# Nanobody design against a bacterial DUF1844 domain-containing protein

Target sequence: MQSYALSAAECTLLHQAAGMAGDRLSRHENDAGVRVMETLIAQLETQPAKVRLSELQREVLGKMLMNISYDLLQADEDGQSALAETLAERLFEDEQGETE

Starting nanobody, numbered sequentially along its chain: QVQLQESGGGLVQAGGSLRLSCAASGNLISRLAMGWYRQAPGKEREFVASISDKGSTDYADSVKGRFTISRDNAKNTVYLQMNSLKPEDTAVYYCAVSFGFGPGPGLDFDYWGQGTQVTVSS

This is the structural model for those sequences.
Amino acid sequence: MQSYALSAAECTLLHQAAGMAGDRLSRHENDAGVRVMETLIAQLETQPAKVRLSELQREVLGKMLMNISYDLLQADEDGQSALAETLAERLFEDEQGETE
Amino acid sequence: QVQLQESGGGLVQAGGSLRLSCAASGNLISRLAMGWYRQAPGKEREFVASISDKGSTDYADSVKGRFTISRDNAKNTVYLQMNSLKPEDTAVYYCAVSFGFGPGPGLDFDYWGQGTQVTVSS
């Protein structure tokens, strides 16, 4: 588990990413994964300053943030696209999170 | 955007070999799973092979031992080496990229190339 400091904008992107991850996990009948994402979504709805993520959650959310980044770039939302990409890079890299 | 360009298709005799290439463009492509699907006339698109961002591979039973998927992240390129080709391998081969996670043919693939024709004559 690692802790990540979040801006309000990053929290919004991560909330969206968790929703997208839950949808994919539901399509593949991974009920345990869906429950993990539902718990994370509930936490993010409080707009926390920090979030704790496991290595698996970081990989899953990082990939969903890349999906978001590409969708935003296609919509000419370059600033938000770059923010999503940067957040994805943070989740892929162990060195940028807080230790437990 | 992810843009995918397949190459290397063509006409080959049964027992022959072809190597397909797919060049991908976009940010952080090395973090995505890539794969190949094929579609023969009158049939549904079917999974052929996938390779994860960590290099883990999966194959359809019909191609195991004959086809090899690999990737070169420096070039953002995925390859499909096809050996011992059979007429049943005749199809349009599509390169694909997935933001999905987990192993195997159950990955949801999000971006697709235009396809390259492979024709295997008897």
């Amino acid at each position: 588990m690692q802790s990540y400091a979040l801006s309000a904008a990053e929290c919004t992107l991560l909330h969206q990413a968790a929703g997208m991850a839950g949808d994919r996990l539901s399509r593949h009948e991974n009920d345990a994964g869906v429950r993990v994402m539902e718990t994370l979504i509930a936490q993010l709805e409080t707009q926390p300053a920090k979030v704790r993520l496991s290595e698996l959650q970081r990989e899953v959310l990082g990939k969903m943030l890349m999906n978001i980044s590409y969708d935003l770039l296609q919509a000419d939302e370059d600033g938000q696209s770059a923010l999503a990409e940067t957040l994805a890079e943070r989740l892929f890299e162990d060195e940028q999170g807080e230790t437990e | 955007q992810v843009q995918l360009q397949e190459s290397g298709g063509g006409l080959v005799q049964a027992g022959g070999s072809l190597r397909l290439s797919c060049a991908a463009s976009g940010n952080l492509i090395s973090r995505l799973a890539m794969g190949w699907y094929r579609q023969a006339p009158g049939k549904e698109r079917e999974f052929v092979a996938s390779i994860s961002d960590k290099g883990s591979t999966d194959y359809a039973d019909s191609v195991k031992g004959r086809f090899t998927i690999s990737r070169d992240n420096a070039k953002n390129t995925v390859y499909l080496q096809m050996n011992s080709l059979k007429p049943e391998d005749t199809a349009v081969y599509y390169c694909a990229v997935s933001f999905g996670f987990g192993p195997g043919p159950g990955l949801d693939f999000d971006y697709w190339g235009q396809g390259t024709q492979v024709t295997v004559s008897s």

Every structure and binding effect described here is computed, and none is measured.

## CDR3 against the target's helices

Would you keep the F99S candidate or drop it? Drop it; predicted binding falls far below that of the template, the best design so far, which for now is the starting nanobody. Binder Phe99, in CDR3, rests against target Met66, Asn67 and Tyr70. With serine there, the nanobody cannot be placed reliably on the target. A small polar side chain probably cannot cover the surface that the ring covers.

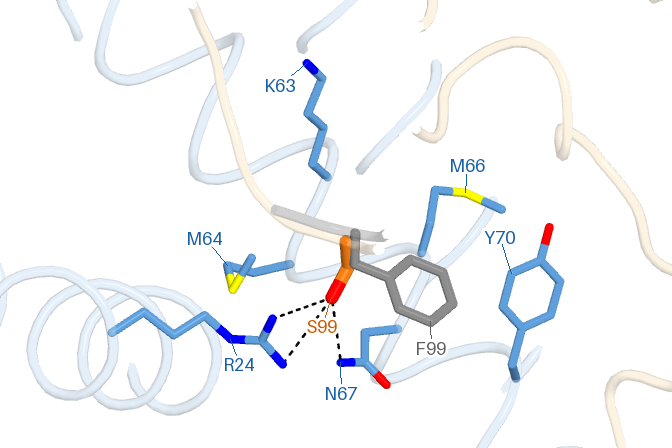
F99S beside target Met66, Asn67 and Tyr70, with the old side chain in gray, the new one in orange and target residues in blue. Dashes in these pictures mark polar contacts in a single prediction; the discussion ignores those that don't recur across predictions.

Does the F101L candidate bind the target more tightly than the template does? No, it is predicted to bind less tightly. Binder Phe101 touches target Ala21, Arg24, Leu25, Val60 and Met64, a largely nonpolar patch spanning two helical segments. Leucine reaches only Val60 and Lys63. It is still hydrophobic, but seems to lack the shape to bridge both segments.

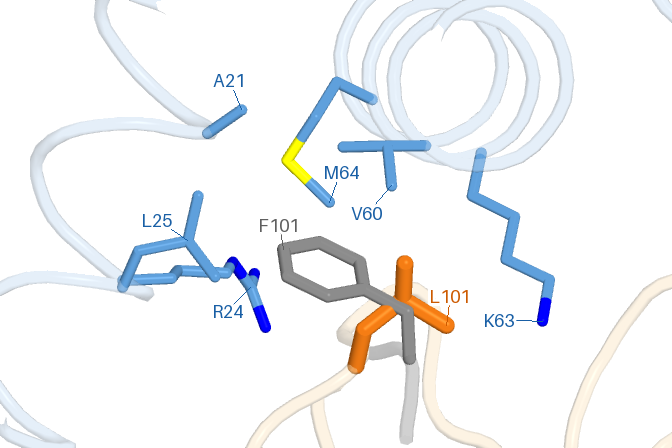
F101L among target Ala21, Arg24, Leu25, Val60, Lys63 and Met64.

Is D110Q an upgrade over the template for binding? Yes, it is a predicted upgrade, and this candidate becomes the template. Binder Asp110 forms a salt bridge with target Arg24, whereas glutamine hydrogen-bonds to target Asn67. Binder Asp108 trades its backbone hydrogen bond to Arg24 for a salt bridge, and binder Tyr111 gains a hydrogen bond to the backbone of target Tyr70. The neutral amide may help by adding a polar contact while Arg24 still has an acidic partner.

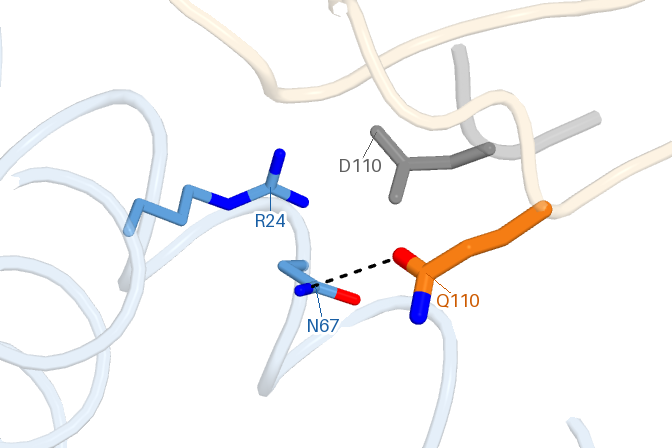
D110Q with target Arg24 and Asn67.

## CDR1 near target Tyr70 and Phe92

Would you keep the R31Y candidate or drop it? Either way; predicted binding hardly shifts, so the template stays. Binder Arg31 lies against target Phe92 and hydrogen-bonds to its backbone. Tyrosine preserves the packing without that bond, and binder Asn27 loses its hydrogen bonds to target Tyr70 and Glu85. Contact between the aromatic side chains may offset those losses.

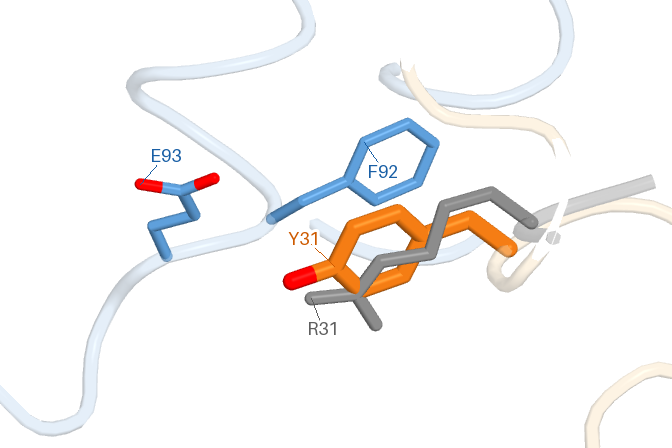
R31Y next to target Phe92 and Glu93.

Does the I29R candidate hold the target more tightly than the template does? No, far less tightly, according to the prediction. In the template, binder Ile29 leans on target Tyr70. Arginine finds no lasting partner, and its binder neighbours suffer too: Asn27 loses its backbone hydrogen bond to target Tyr70 and its packing with Glu85, while Arg31 loses its bond to the target Phe92 backbone. The compact, nonpolar isoleucine may help hold CDR1 in position.

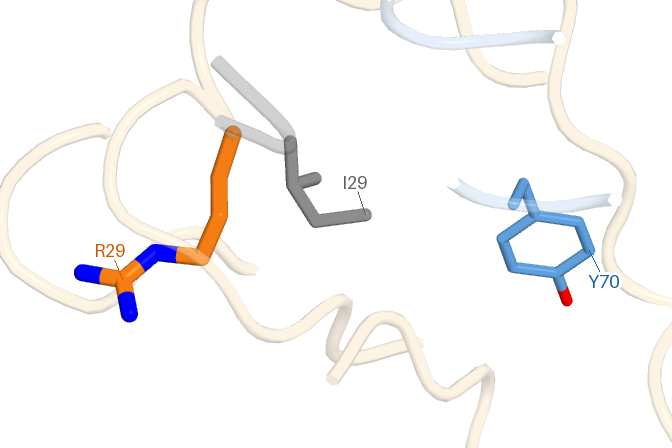
I29R with target Tyr70.

Is L28F an upgrade over the template? No, it is a downgrade in computed binding. Binder Leu28 fits against target Met66, Glu89 and Phe92. Phenylalanine retains the last two but loses Met66, and binder Tyr111 no longer hydrogen-bonds to the backbone of target Tyr70. A branched aliphatic side chain appears to match this spot better than a larger, flat ring.

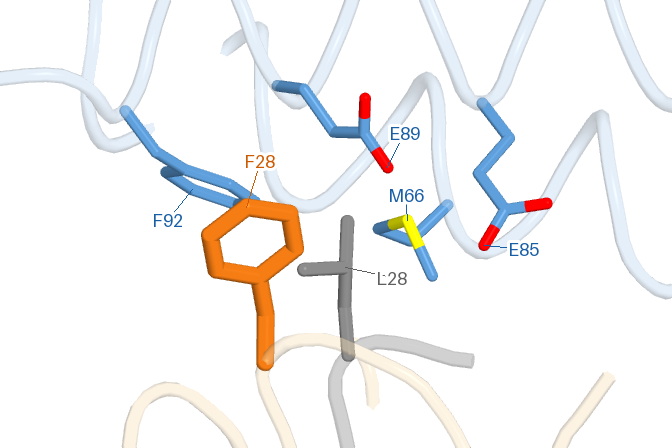
L28F among target Met66, Glu85, Glu89 and Phe92.

## CDR3 between target Tyr70 and Arg24

Would you keep or drop the Y111I candidate? Keep it; predicted binding improves, and the replacement joins D110Q in the template. Binder Tyr111 lies against target Tyr70 and hydrogen-bonds to the backbones of Tyr70 and Asp71, as well as to the Asp71 side chain. Isoleucine retains only the Tyr70 packing. Binder Gln1 gains contact with target Leu73, while binder Val2 and Asn27 lose their links to Tyr70. These contact changes do not readily explain the gain.

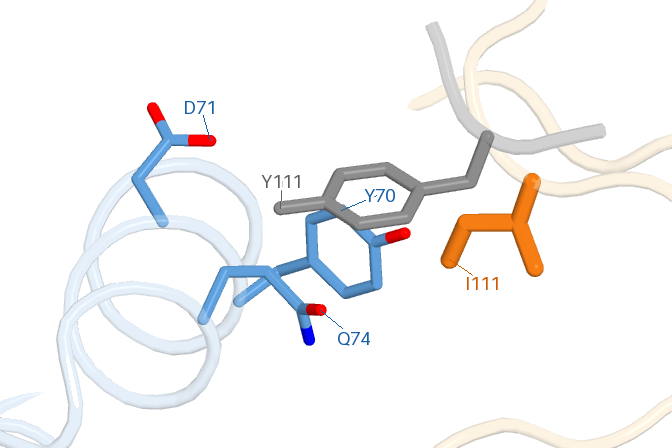
Y111I beside target Tyr70, Asp71 and Gln74.

Does G100W make the nanobody bind more tightly than the template? No, its modelled binding is weaker. Binder Gly100 only grazes target Arg24 and Lys63, whereas tryptophan presses against Arg24 and His28. The added contact does not account for the loss. Perhaps the loop needs glycine's backbone freedom, or the bulky ring is awkward to accommodate.

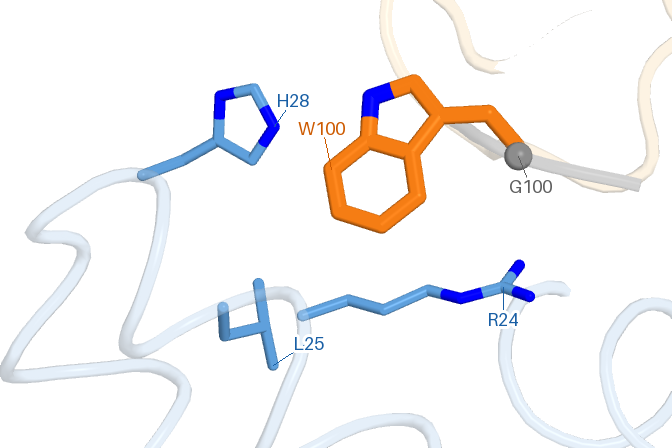
G100W with target Arg24, Leu25 and His28.

Is F101A an upgrade for binding? No, it is predicted to be a large downgrade from the template. Binder Phe101 sits against target Arg24, Leu25, Val60 and Met64, while alanine maintains no contact with the target. Cutting the side chain to a methyl group presumably leaves this hydrophobic patch uncovered.

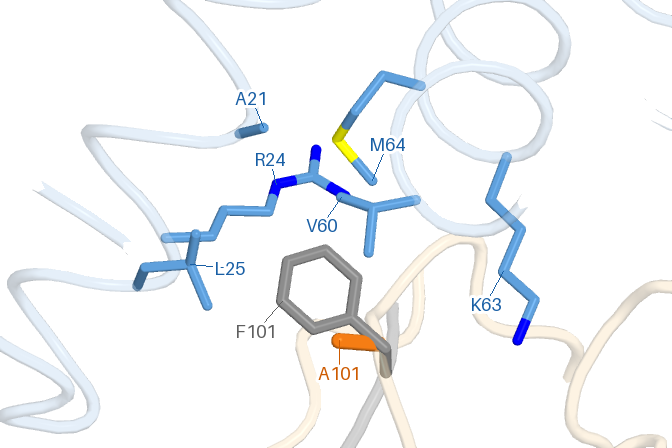
F101A with target Arg24, Leu25, Val60 and Met64.

## Charged side chains in CDR2 and CDR1

Would you keep the D53R candidate or drop it? Drop it; predicted binding suffers badly. In the template, binder Asp53 of CDR2 forms a salt bridge with target Lys63, despite lying near the negative charge of target Glu59. With arginine, no dependable binding arrangement emerges. Reversing the charge probably turns attraction to Lys63 into repulsion.

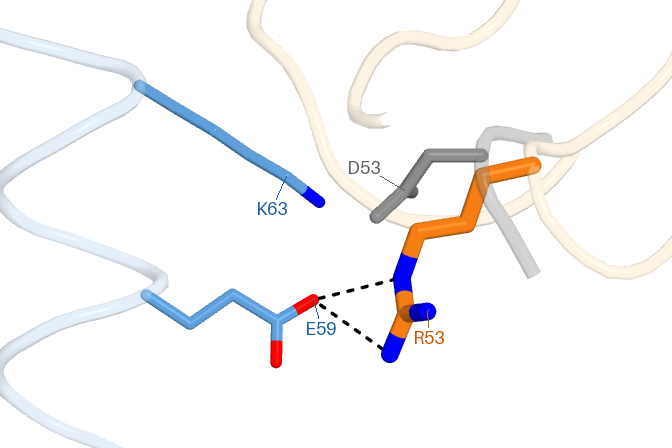
D53R with target Glu59 and Lys63.

Does the R31L candidate bind more tightly than the template? No, it is expected to bind far less tightly. Binder Arg31 both touches target Phe92 and hydrogen-bonds to its backbone, but the leucine candidate's placement is too uncertain to assign contacts. Tyrosine loses that bond at little cost in an earlier template, so the bond alone is an unlikely explanation. Leucine may lack the reach or the flat surface that arginine and tyrosine share.

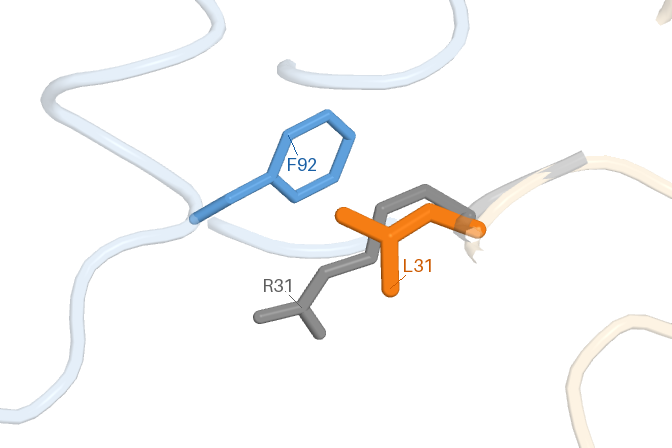
R31L near target Phe92, with the candidate laid onto the template's pose.

## Around target Val60 and Lys63

Is F101Y an upgrade over the template? No, it is a steep downgrade in predicted binding. Binder Phe101 contacts target Arg24, Leu25, Val60 and Met64, and tyrosine holds on to just Leu25 and Val60. The only addition is a hydroxyl group, which may crowd the site or be costly to bury without a hydrogen-bond partner.

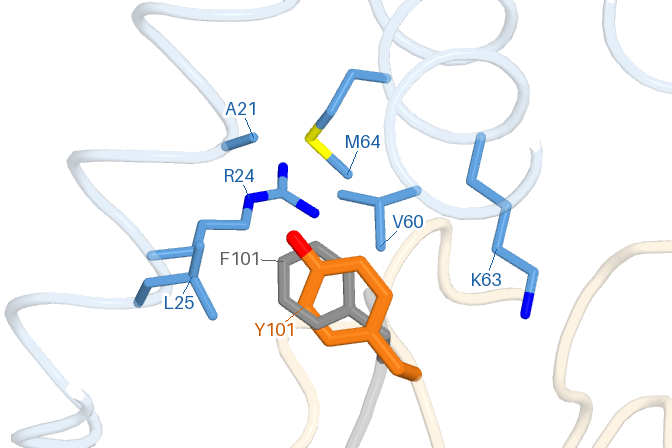
F101Y among target Arg24, Leu25, Val60 and Met64.

Is the D53Q candidate one to keep or to drop? Drop it; computed binding is much weaker than the template's. Glutamine at binder position 53 hydrogen-bonds to target Glu59 and Lys63, removing both the nearby like charge and the salt bridge. Elsewhere, binder Phe99 gains a backbone hydrogen bond to target Arg24, binder Phe101 gains contact with target Ala21, and binder Asn27 loses contact with target Glu85. Together with D53R, this suggests that a negative charge facing Lys63 is worth more than neutral hydrogen bonds.

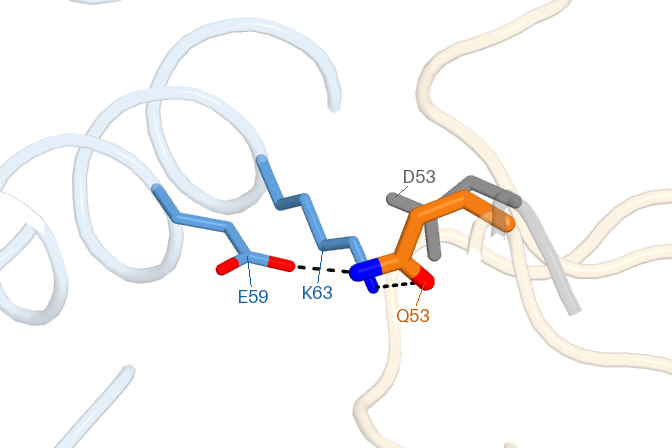
D53Q beside target Glu59 and Lys63.

Does the F101M candidate grip the target more tightly than the template does? No, its predicted grip is far looser. Methionine at binder position 101 touches target Val60 and Lys63, giving up phenylalanine's contacts with Arg24, Leu25 and Met64. As with leucine, hydrophobicity alone seems insufficient, and a flexible chain appears to be a poor substitute for the rigid ring.

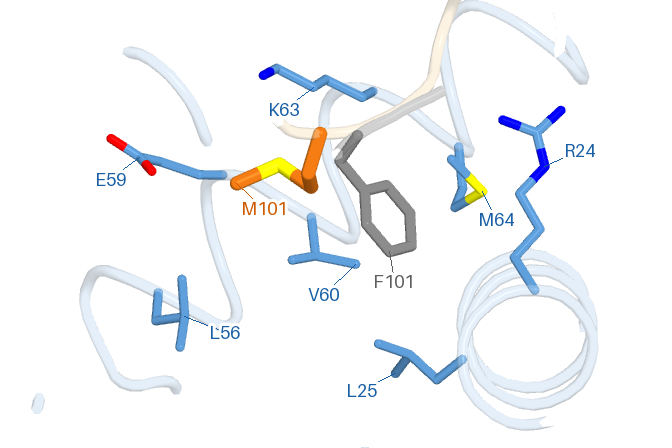
F101M with target Arg24, Leu25, Val60, Lys63 and Met64.

Is F99W an upgrade over the template for binding? No, the prediction is a large downgrade. Tryptophan retains binder Phe99's contacts with target Met66, Asn67 and Tyr70 and adds Lys63, so the contacts leave the result unexplained. Since serine also fares poorly, the site may need a side chain close to phenylalanine in size and shape.

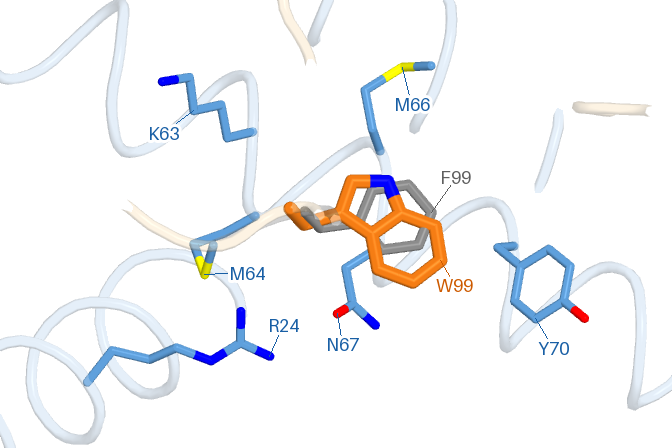
F99W against target Lys63, Met66, Asn67 and Tyr70.

## CDR3 beside target His28 and Tyr70

Would you keep the G102I candidate or drop it? Keep it; modelled binding improves, and the replacement enters the template. Binder Gly102 has no consistent contact with the target, but isoleucine settles against target Arg24, Leu25 and His28. Neighbouring binder Phe101 also picks up target Ala21. The branched side chain probably extends the nonpolar contact surface around that ring.

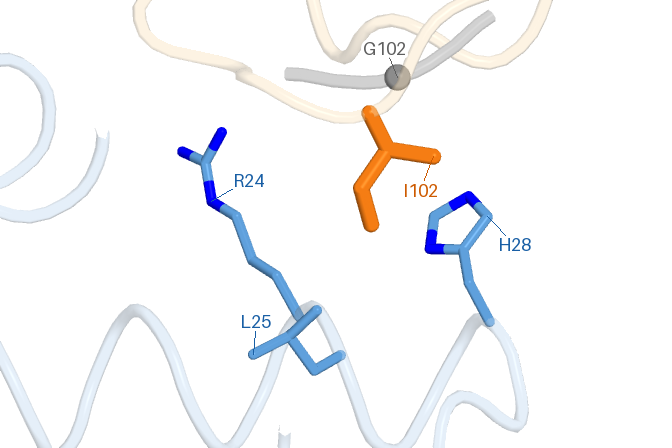
G102I beside target Arg24, Leu25 and His28.

Does the I111V candidate bind more tightly than the template? No, it is predicted to bind about as tightly, so the template retains isoleucine. Both side chains at binder position 111 rest on target Tyr70, suggesting that isoleucine's extra carbon adds little.

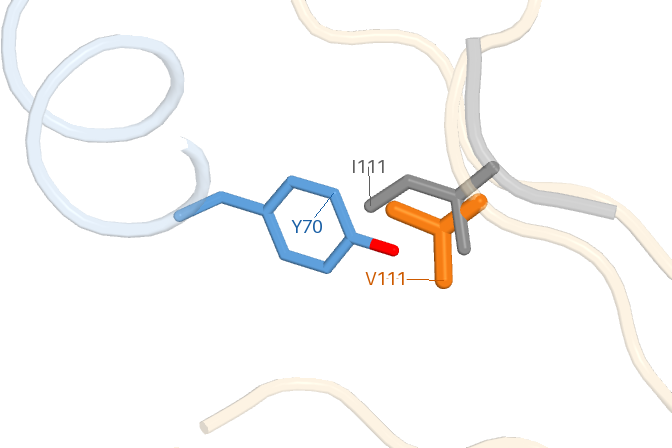
I111V next to target Tyr70.

## The whole interface

The best design carries D110Q, Y111I and G102I, all in CDR3. Its predicted binding is far better than the starting nanobody's, and its interface is modelled with confidence.

Final sequence: QVQLQESGGGLVQAGGSLRLSCAASGNLISRLAMGWYRQAPGKEREFVASISDKGSTDYADSVKGRFTISRDNAKNTVYLQMNSLKPEDTAVYYCAVSFGFIPGPGLDFQIWGQGTQVTVSS

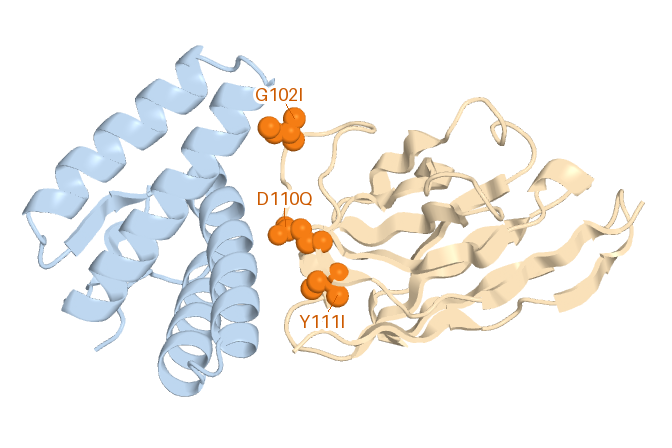
The final complex, with the target in pale blue, the binder in pale orange and the side chains that differ from the start as orange spheres.

The predictions favor an interface built on two binder phenylalanines. Phe99 covers target Met66, Asn67 and Tyr70, while Phe101 spans target Ala21, Arg24, Leu25, Val60 and Met64. Every replacement tried at either position, smaller or larger, weakens predicted binding. Beside them, binder position 100 does better with glycine than tryptophan, whereas position 102 benefits from an isoleucine reaching target Arg24, Leu25 and His28.

Later in CDR3, the predictions prefer neutral glutamine to aspartate at binder position 110; in the final design it hydrogen-bonds to target Arg24. Binder position 111 suits a branched nonpolar side chain, isoleucine or valine, against target Tyr70.

In CDR2, they favor a negative charge at binder position 53, facing target Lys63. Binder Lys54 also pairs with target Glu59, though no candidate tests it. In CDR1, they favor aliphatic Leu28 and Ile29, with arginine or tyrosine at position 31 against target Phe92.

For predicted binding, avoid replacing either phenylalanine, neutralizing or reversing binder Asp53, adding bulky rings at binder positions 28 or 100, and placing arginine at 29 or leucine at 31.